# Substitutions in a minibinder against a thiol:disulfide interchange protein

The target, a thiol:disulfide interchange protein from Comamonadaceae: MNLRRRLLLATCTWGATATMVHAQTRRDDVAGRFKKIEGFDFDKLPLQDAITLVHGNGKRRIAVFSDPRCGHCQRVDKDLKAIGNVTVHVFLYPVLGEESVAKVRNILCSARPAMNWEQWIEKGIDPGAPAGRCDASALQRNAALGKRYDVSGTPTLIFGDGTRVPGAIRAAWIEQLLDAADRPQPTS

The starting binder, 68 residues long: NAKDYYYLFQYIFYEKSKDKKYDYGDADGDGDGDDDEYFPPHRPDLKELDENAEEYKRKAEEFQRRQQ

The two are predicted to dock like this:
């Protein structure tokens, strides 16, 4: 139920100036726009199945479900690098067809998956077919992980506090959510 | 091998498409596009999922059985 959206529309048409200011404040308050995963513990993610990229001091953290042919995934990657001071855990999630599956298998089975993912998503440089046997079983686990966290497509962002963003958001919102997730929740 | 993972991901999205709750915004561009700050996720073609659902299910289940 999207009561917040309906309420904003009604108040924007008519109403007191205070209502308009409140609607503006809520529209700029990115922390309230996205739901948190119930009982989420970022440290319980299977990070060994992710490609991990460290930008700057790496102190903030985010998990990203990403497809190599997804244009908004490319934008999120670029924005996270520019934001910096973030550790990015990329769970490859090839949903856009057989070409996406082939690409992520090549990357996962390459000698340097993190470097090859970055070169692909930023520059379109393909590492080519793997030299030997390719164990891409992480993709099966990523599929199950995405089902568990209700990943409806790519990109999907999951922040340290469990905030789940289905899709892409602009860099300013990413940074606000990174900072919100870095603040202590009641004891975590 | 690669086709096995393709079938697995297609079937997962077919199951989500039946749930109607899997996506907050409609992926067909109905997601209130006046807000340039939010772009809904990319996902498989729903018509293709519906047309091939039984094949995707069968192949995905066969793959998962082999992994047992």
């Amino acid at each position: 139920m999207n009561l917040r959206r309906r309420l904003l529309l009604a108040t924007c048409t008519w109403g007191a100036t205070a209502t308009m200011v409140h609607a503006q404040t809520r529209r700029d308050d990115v922390a309230g726009r996205f739901k948190k995963i119930e009982g989420f513990d970022f440290d319980k993610l299977p990070l060994q199945d992710a490609i991990t990229l460290v930008h700057g001091n790496g102190k903030r953290r985010i998990a990203v479900f990403s497809d190599p042919r997804c244009g908004h995934c490319q934008r999120v990657d670029k924005d996270l690098k520019a934001i910096g001071n973030v550790t990015v855990h990329v769970f490859l999630y090839p949903v856009l067809g057989e070409e996406s599956v082939a690409k992520v298998r090549n990357i996962l089975c390459s000698a340097r998956p993190a470097m090859n993912w970055e070169q692909w998503i930023e520059k379109g440089i393909d590492p080519g077919a793997p030299a030997g046997r390719c164990d891409a079983s992480a993709l099966q686990r990523n599929a199950a992980l995405g089902k568990r966290y209700d990943v409806s497509g790519t990109p999907t962002l999951i922040f340290g506090d469990g905030t789940r963003v289905p899709g892409a958001i602009r860099a300013a919102w990413i940074e606000q959510l990174l900072d919100a997730a870095d603040r202590p929740q009641p004891t975590s | 091998n690669a086709k096995d993972y393709y079938y697995l991901f297609q079937y997962i999205f077919y199951e989500k498409s039946k749930d109607k709750k899997y996506d907050y915004g409609d992926a067909d561009g109905d997601g209130d596009g006046d807000d340039d700050e939010y772009f809904p996720p990319h996902r498989p073609d729903l018509k293709e999922l519906d047309e091939n659902a039984e094949e995707y299910k069968r192949k995905a289940e066969e793959f998962q059985r082999r992994q047992q």

All structures and binding changes described here were computed, and none was measured at the bench.

The site had two parts. The binder's first helix lay against target residues Tyr93 to Glu98 and Ala136 to Ser152. A long binder loop ran past the target's Cys70 and His72 and along the loops carrying Thr154 and Pro166 to Arg170. Each variant was compared with the baseline, meaning the best design up to that point.

## 1. P41N

P41N was predicted to destabilize the complex. Pro41, in the binder's long loop, had nestled against target Gly153, Thr154, Pro166 and Gly167. Asparagine is more polar and lacks the ring that restrains the backbone. Either could have mattered, but the variant could not be placed reliably on the target.

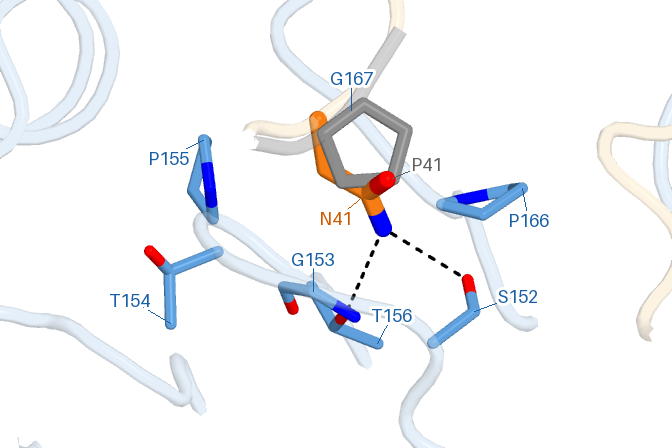
P41N, with the old side chain in gray, the new one in orange, and target residues including Gly153, Thr154, Pro166 and Gly167 in blue. The close-ups each come from a single predicted structure, whose polar contacts are dashed; the discussion ignores those that don't recur across predictions.

## 2. Q10F and F39E

With Q10F and F39E, the modelled interaction got weaker. Binder Gln10, in the first helix, had only grazed target Val95 and Gly97, whereas loop residue Phe39 had rested on target His72 and Ala168. Putting a charge in place of that ring was a plausible cost, although the substitutions were not separated and the new binding geometry was uncertain.

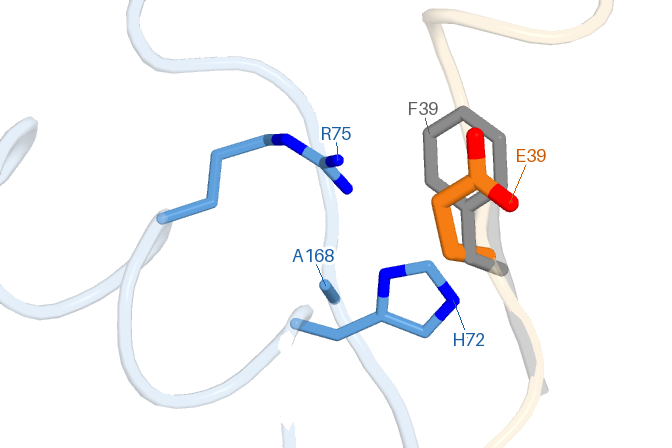
F39E beside target His72, Arg75 and Ala168.

## 3. I12V and D23E

The predicted effect of I12V with D23E was neutral, so the baseline stood. In the binder's first helix, Ile12 had leaned on target Ala143, and the shorter valine just brushed Tyr93, Ala143 and Lys147. Binder loop position 23 made no lasting contact with either acidic side chain.

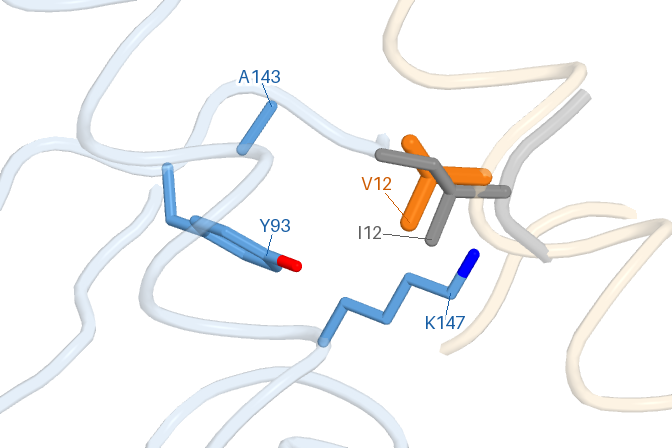
I12V with target Tyr93, Ala143 and Lys147.

## 4. Y24L

Y24L left the modelled interaction about as strong as before. Tyr24, in the binder loop, had no consistent partner, while leucine settled against target Ser152 and Pro166. The added contact brought no evident advantage and was not carried forward.

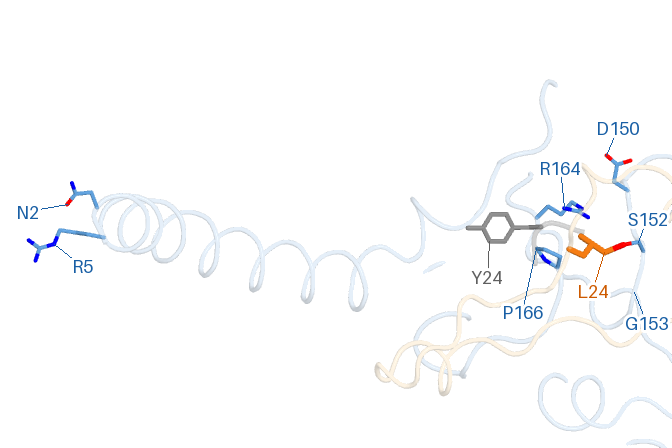
Y24L and target residues including Ser152 and Pro166.

## 5. P41L and Q67L

The pair P41L and Q67L was disfavored by the calculation, which gave no dependable bound arrangement. Binder Gln67, in the second helix, had touched target Gln140, so its replacement may have contributed. Given the first variant, the likelier cause was the loss of Pro41 from between the target's loops, even with a nonpolar replacement.

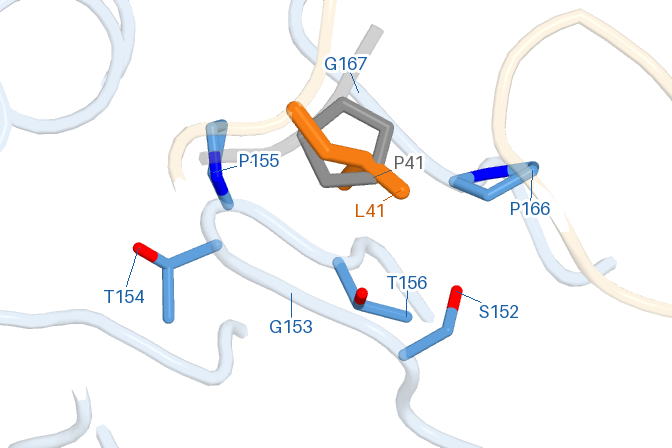
P41L amid target Ser152 to Thr156, Pro166 and Gly167.

## 6. P41F

On its own, P41F had a strongly negative predicted effect. The position of the phenylalanine could not be trusted, but the binder's proline had lain against target Gly153 and Gly167, essentially against main chain. Such a surface probably left little room for a large aromatic ring.

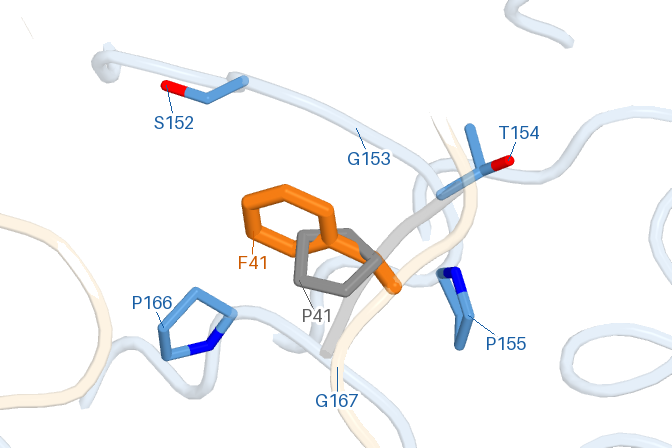
P41F with target Ser152 to Pro155, Pro166 and Gly167.

## 7. F39L

F39L was neither favored nor disfavored by the calculation, and was not kept. Leucine preserved the packing against target His72 and Ala168 and the main-chain hydrogen bond to Ala168, suggesting that aromaticity was dispensable here. New contacts elsewhere, including binder Tyr38 with target Ile169, made no net difference.

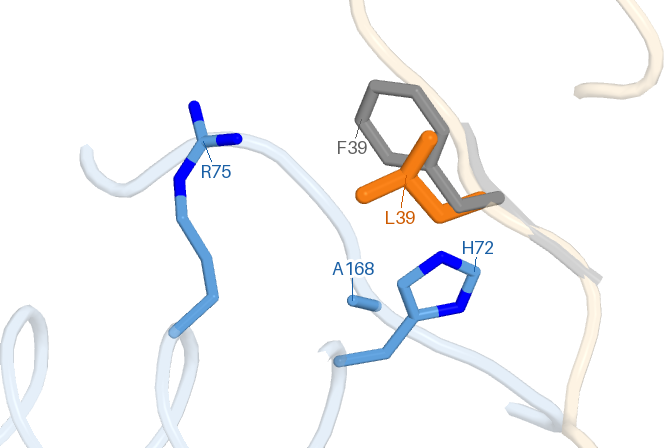
F39L next to target His72, Arg75 and Ala168.

## 8. Y6N and F13L

Combining Y6N and F13L left predicted stability about level, and the baseline stayed. In the binder's first helix, Asn6 covered target Gly97 and Glu98 as tyrosine had. Leu13 retained target Ser152 and added Val95, which binder Pro44 no longer reached. Smaller side chains seemed able to do a similar job at both positions.

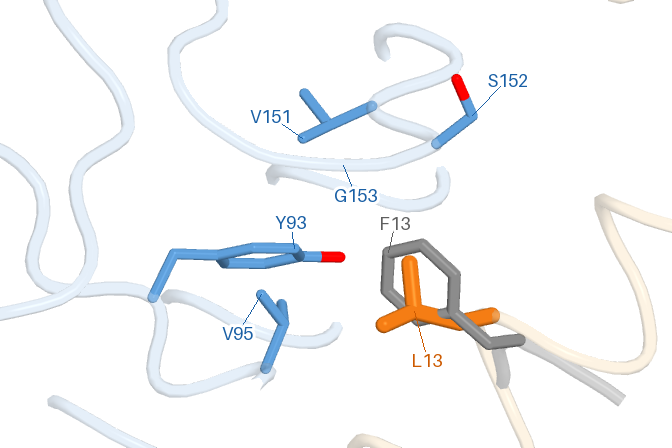
F13L among target Tyr93, Val95 and Val151 to Gly153.

## 9. Y5T and F9M

The modelled interface deteriorated with Y5T and F9M. Binder Tyr5 had lain on target Ala136, Leu139 and Gln140 and hydrogen-bonded to the backbone of Ala136 and Ser137. One helical turn along, Phe9 had met target Tyr93, Pro94 and Ala143. No reliable complex emerged, but a short threonine and a flexible methionine presumably filled this largely nonpolar patch less well. Their separate effects were unresolved.

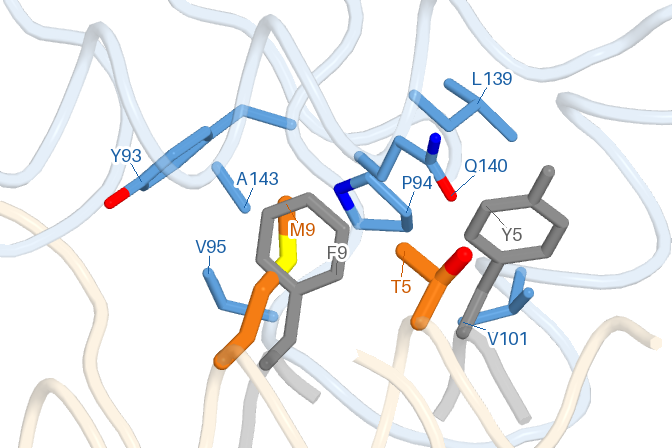
Y5T and F9M with target residues including Tyr93, Pro94, Leu139, Gln140 and Ala143.

## 10. Y38M

Y38M made no appreciable difference to predicted binding and was set aside. Binder Tyr38 had contacted target Phe34 and Pro166, with a hydrogen bond to the Pro166 backbone. Methionine kept Phe34 and traded Pro166 for Trp173. A new backbone hydrogen bond from binder Asp36 to target Arg170 may have helped balance the exchange.

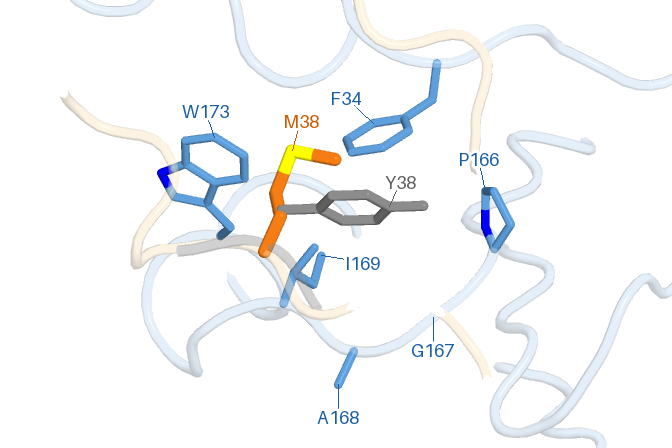
Y38M near target Phe34, Pro166 to Ile169 and Trp173.

## 11. Y38I and P41N

Together, Y38I and P41N were predicted to destabilize the complex. Both original loop residues had touched target Pro166, and where their replacements sat remained unclear. P41N alone had already been disfavored, so the result said little about isoleucine at binder position 38.

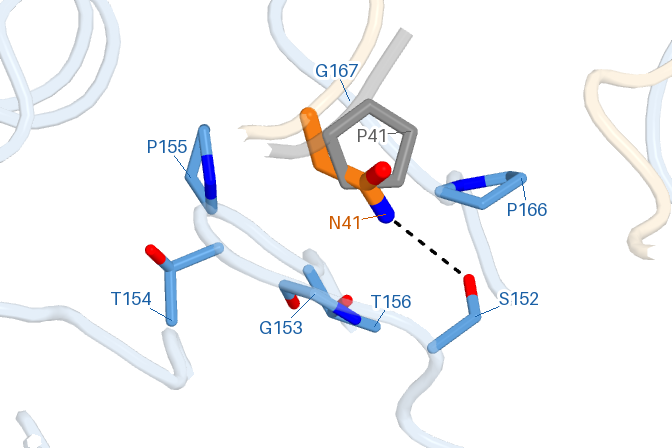
P41N alongside target Ser152 to Thr156, Pro166 and Gly167.

## 12. N1Y

N1Y weakened the modelled interaction. Asn1, at the binder's amino terminus, had made only glancing contact with target Arg105, and the variant gave no trustworthy structure. The contacts did not explain this result.

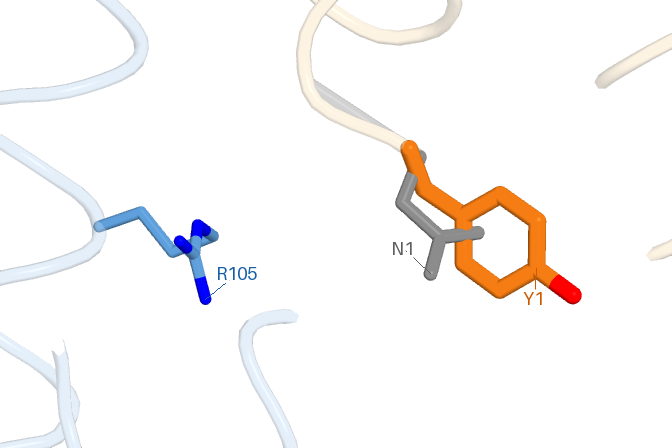
N1Y and target Arg105.

## 13. K3N and P41H

With K3N and P41H, the modelled interface deteriorated sharply. Binder Lys3, early in the first helix, had lain against target Glu98, and asparagine removed a complementary charge. Histidine put a bulky ring at binder position 41, as phenylalanine had. That parallel suggested crowding, though without a well-defined complex or separate variants the cause stayed open.

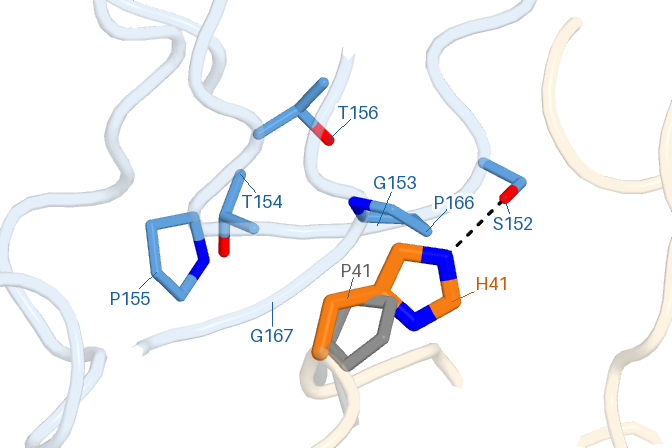
P41H with target residues including Gly153, Thr154, Pro166 and Gly167.

## 14. K16I

K16I was predicted to stabilize the complex, and this variant became the baseline. Lys16, late in the binder's first helix, had formed a salt bridge with target Asp150. Isoleucine gave that up and packed against target Lys147, Asp150, Val151 and Ser152. Elsewhere, binder Phe9 reached target Asn142, and binder Tyr24 hydrogen-bonded to target Ser152.

An exposed salt bridge is often worth little because water competes for both charges. Broader packing by a branched, nonpolar side chain may have outweighed it here.

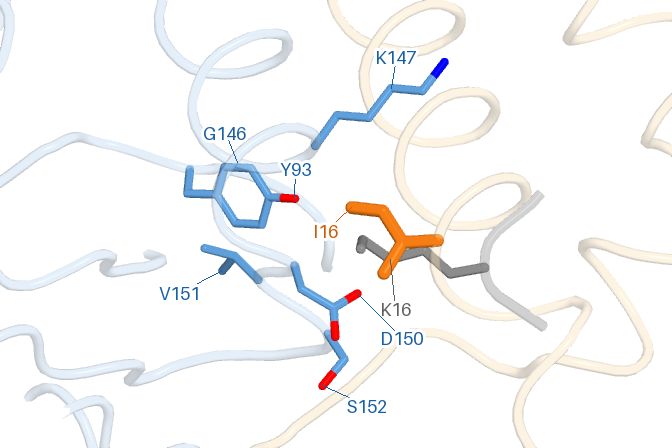
K16I with target residues including Lys147, Asp150, Val151 and Ser152.

## 15. Q10V

The predicted effect of Q10V was negative, and glutamine stayed. In the new baseline, binder Gln10 had hydrogen-bonded to the backbone of target Val95. Valine, whose side chain cannot make that bond, merely skimmed Val95. The salt bridge from binder Lys3 to target Glu98 also disappeared, as did the bond from binder Tyr24 to target Ser152. These polar losses, and perhaps valine's lower helix propensity, could account for the outcome.

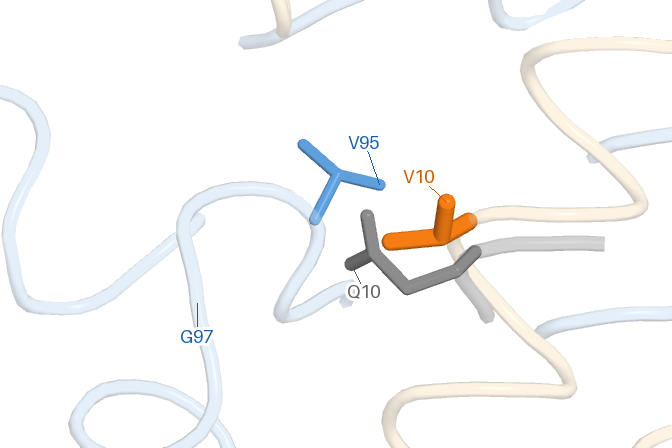
Q10V beside target Val95 and Gly97.

## 16. D23K and Q64L

The modelled interaction got stronger with D23K and Q64L, and both were carried forward. In the binder's second helix, Gln64 had scarcely reached target Gln140, whereas leucine packed against it. Binder Lys23, like the aspartate before it, had no stable partner on the target. Meanwhile, binder Ile16 lost contact with target Asp150 and Val151.

The leucine offered the more visible explanation, but reversing a charge in the binder's very acidic loop could also have helped, so neither substitution could be credited alone.

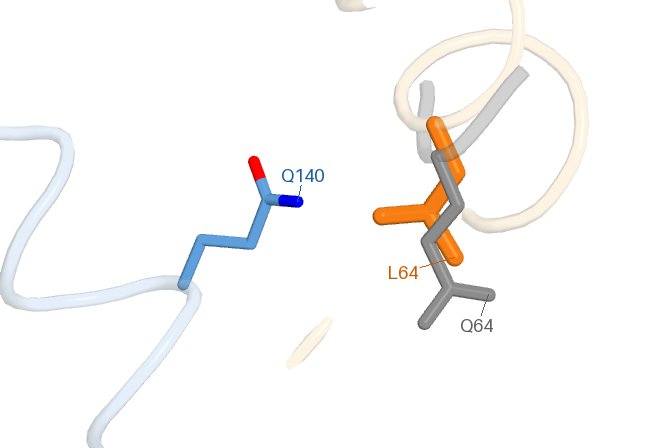
Q64L and target Gln140.

## 17. H42E

H42E improved the modelled interface and entered the baseline. Binder His42 had contacted target Cys70, His72 and Leu96, with a main-chain hydrogen bond to Thr154. Glutamate let go of Leu96, kept the rest, and added hydrogen bonds to the backbone of target Gly71 and His72. Binder Phe39 also gained contact with target Arg170.

Gly71 and His72 began a target helix. The first turn of a helix presents unpaired amide NH groups and a partial positive charge, which probably made it a good site for a carboxylate.

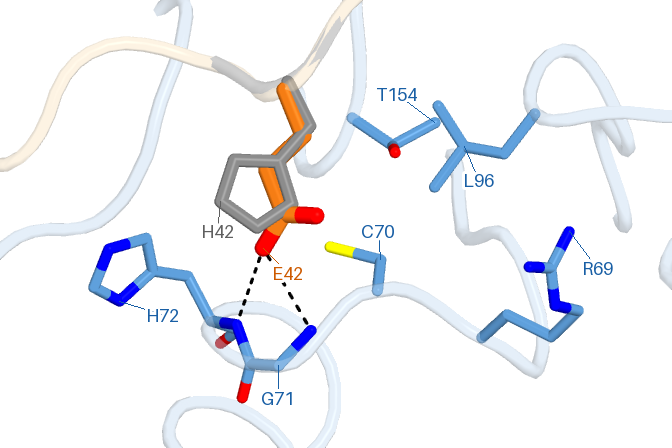
H42E with target Arg69 to His72, Leu96 and Thr154.

## 18. K3L and E37K

K3L with E37K had essentially no predicted effect, and neither was retained. Binder Leu3 still touched target Glu98, without the salt bridge. In the binder loop, Lys37 brought a like charge near target Arg170, yet kept the main-chain hydrogen bond to it and the packing against Arg170 and Trp173. Backbone pairing and packing apparently mattered more than charge at this position.

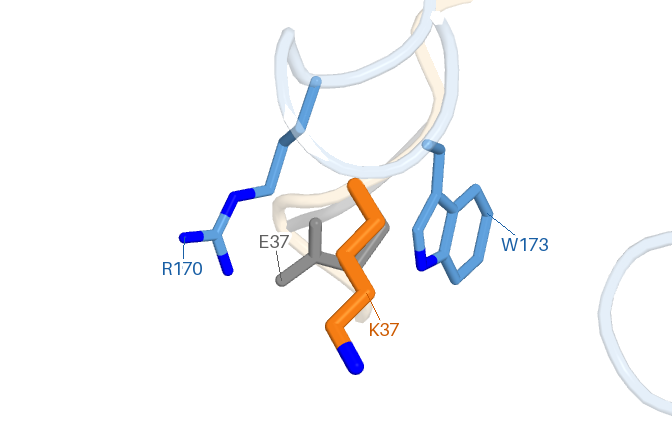
E37K beside target Arg170 and Trp173.

## What this target wants from a binder

The best design overall was variant 17, which carried K16I, D23K, H42E and Q64L: NAKDYYYLFQYIFYEISKDKKYKYGDADGDGDGDDDEYFPPERPDLKELDENAEEYKRKAEEFLRRQQ

Its interface was modelled with confidence, and the calculation favored it over the start by a wide margin.

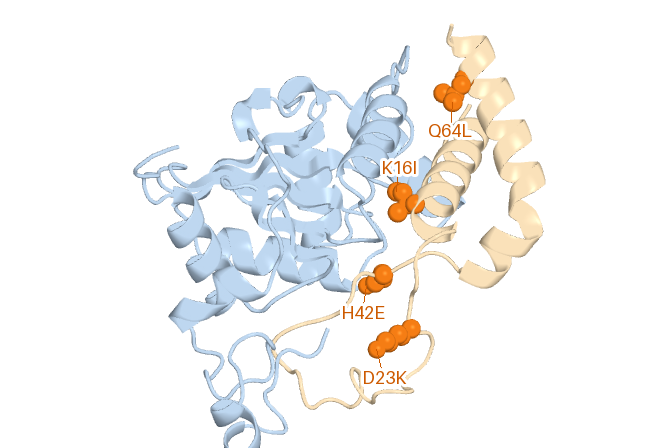
The whole final complex, with the target in pale blue, the binder in pale orange and the side chains that differ from the start as orange spheres.

In the binder loop, the predictions favored a compact proline at 41, against target Gly153, Thr154, Pro166 and Gly167, followed by a glutamate at 42 to accept hydrogen bonds from target Gly71 and His72. Binder positions 37, 39 and 42 paired through their main chains with target Arg170, Ala168 and Thr154. The side chains at 37 to 39 had some latitude, with lysine, methionine and leucine tolerated respectively.

On the binder's first helix, the predictions favored keeping the aromatic pair Tyr5 and Phe9, a hydrogen-bonding glutamine at 10, and a nonpolar isoleucine at 16 against target Lys147. Positions 6, 12 and 13 accepted smaller residues. On the second helix, Leu64 against target Gln140 was favored in combination with loop residue Lys23.

Above all, the calculations argued against replacing binder Pro41, especially with an aromatic residue. They also disfavored tyrosine at 1, valine at 10, and the pairs Y5T with F9M and Q10F with F39E. Overall, close packing and hydrogen bonds to the target's backbone appeared to count for more in predicted binding than surface salt bridges.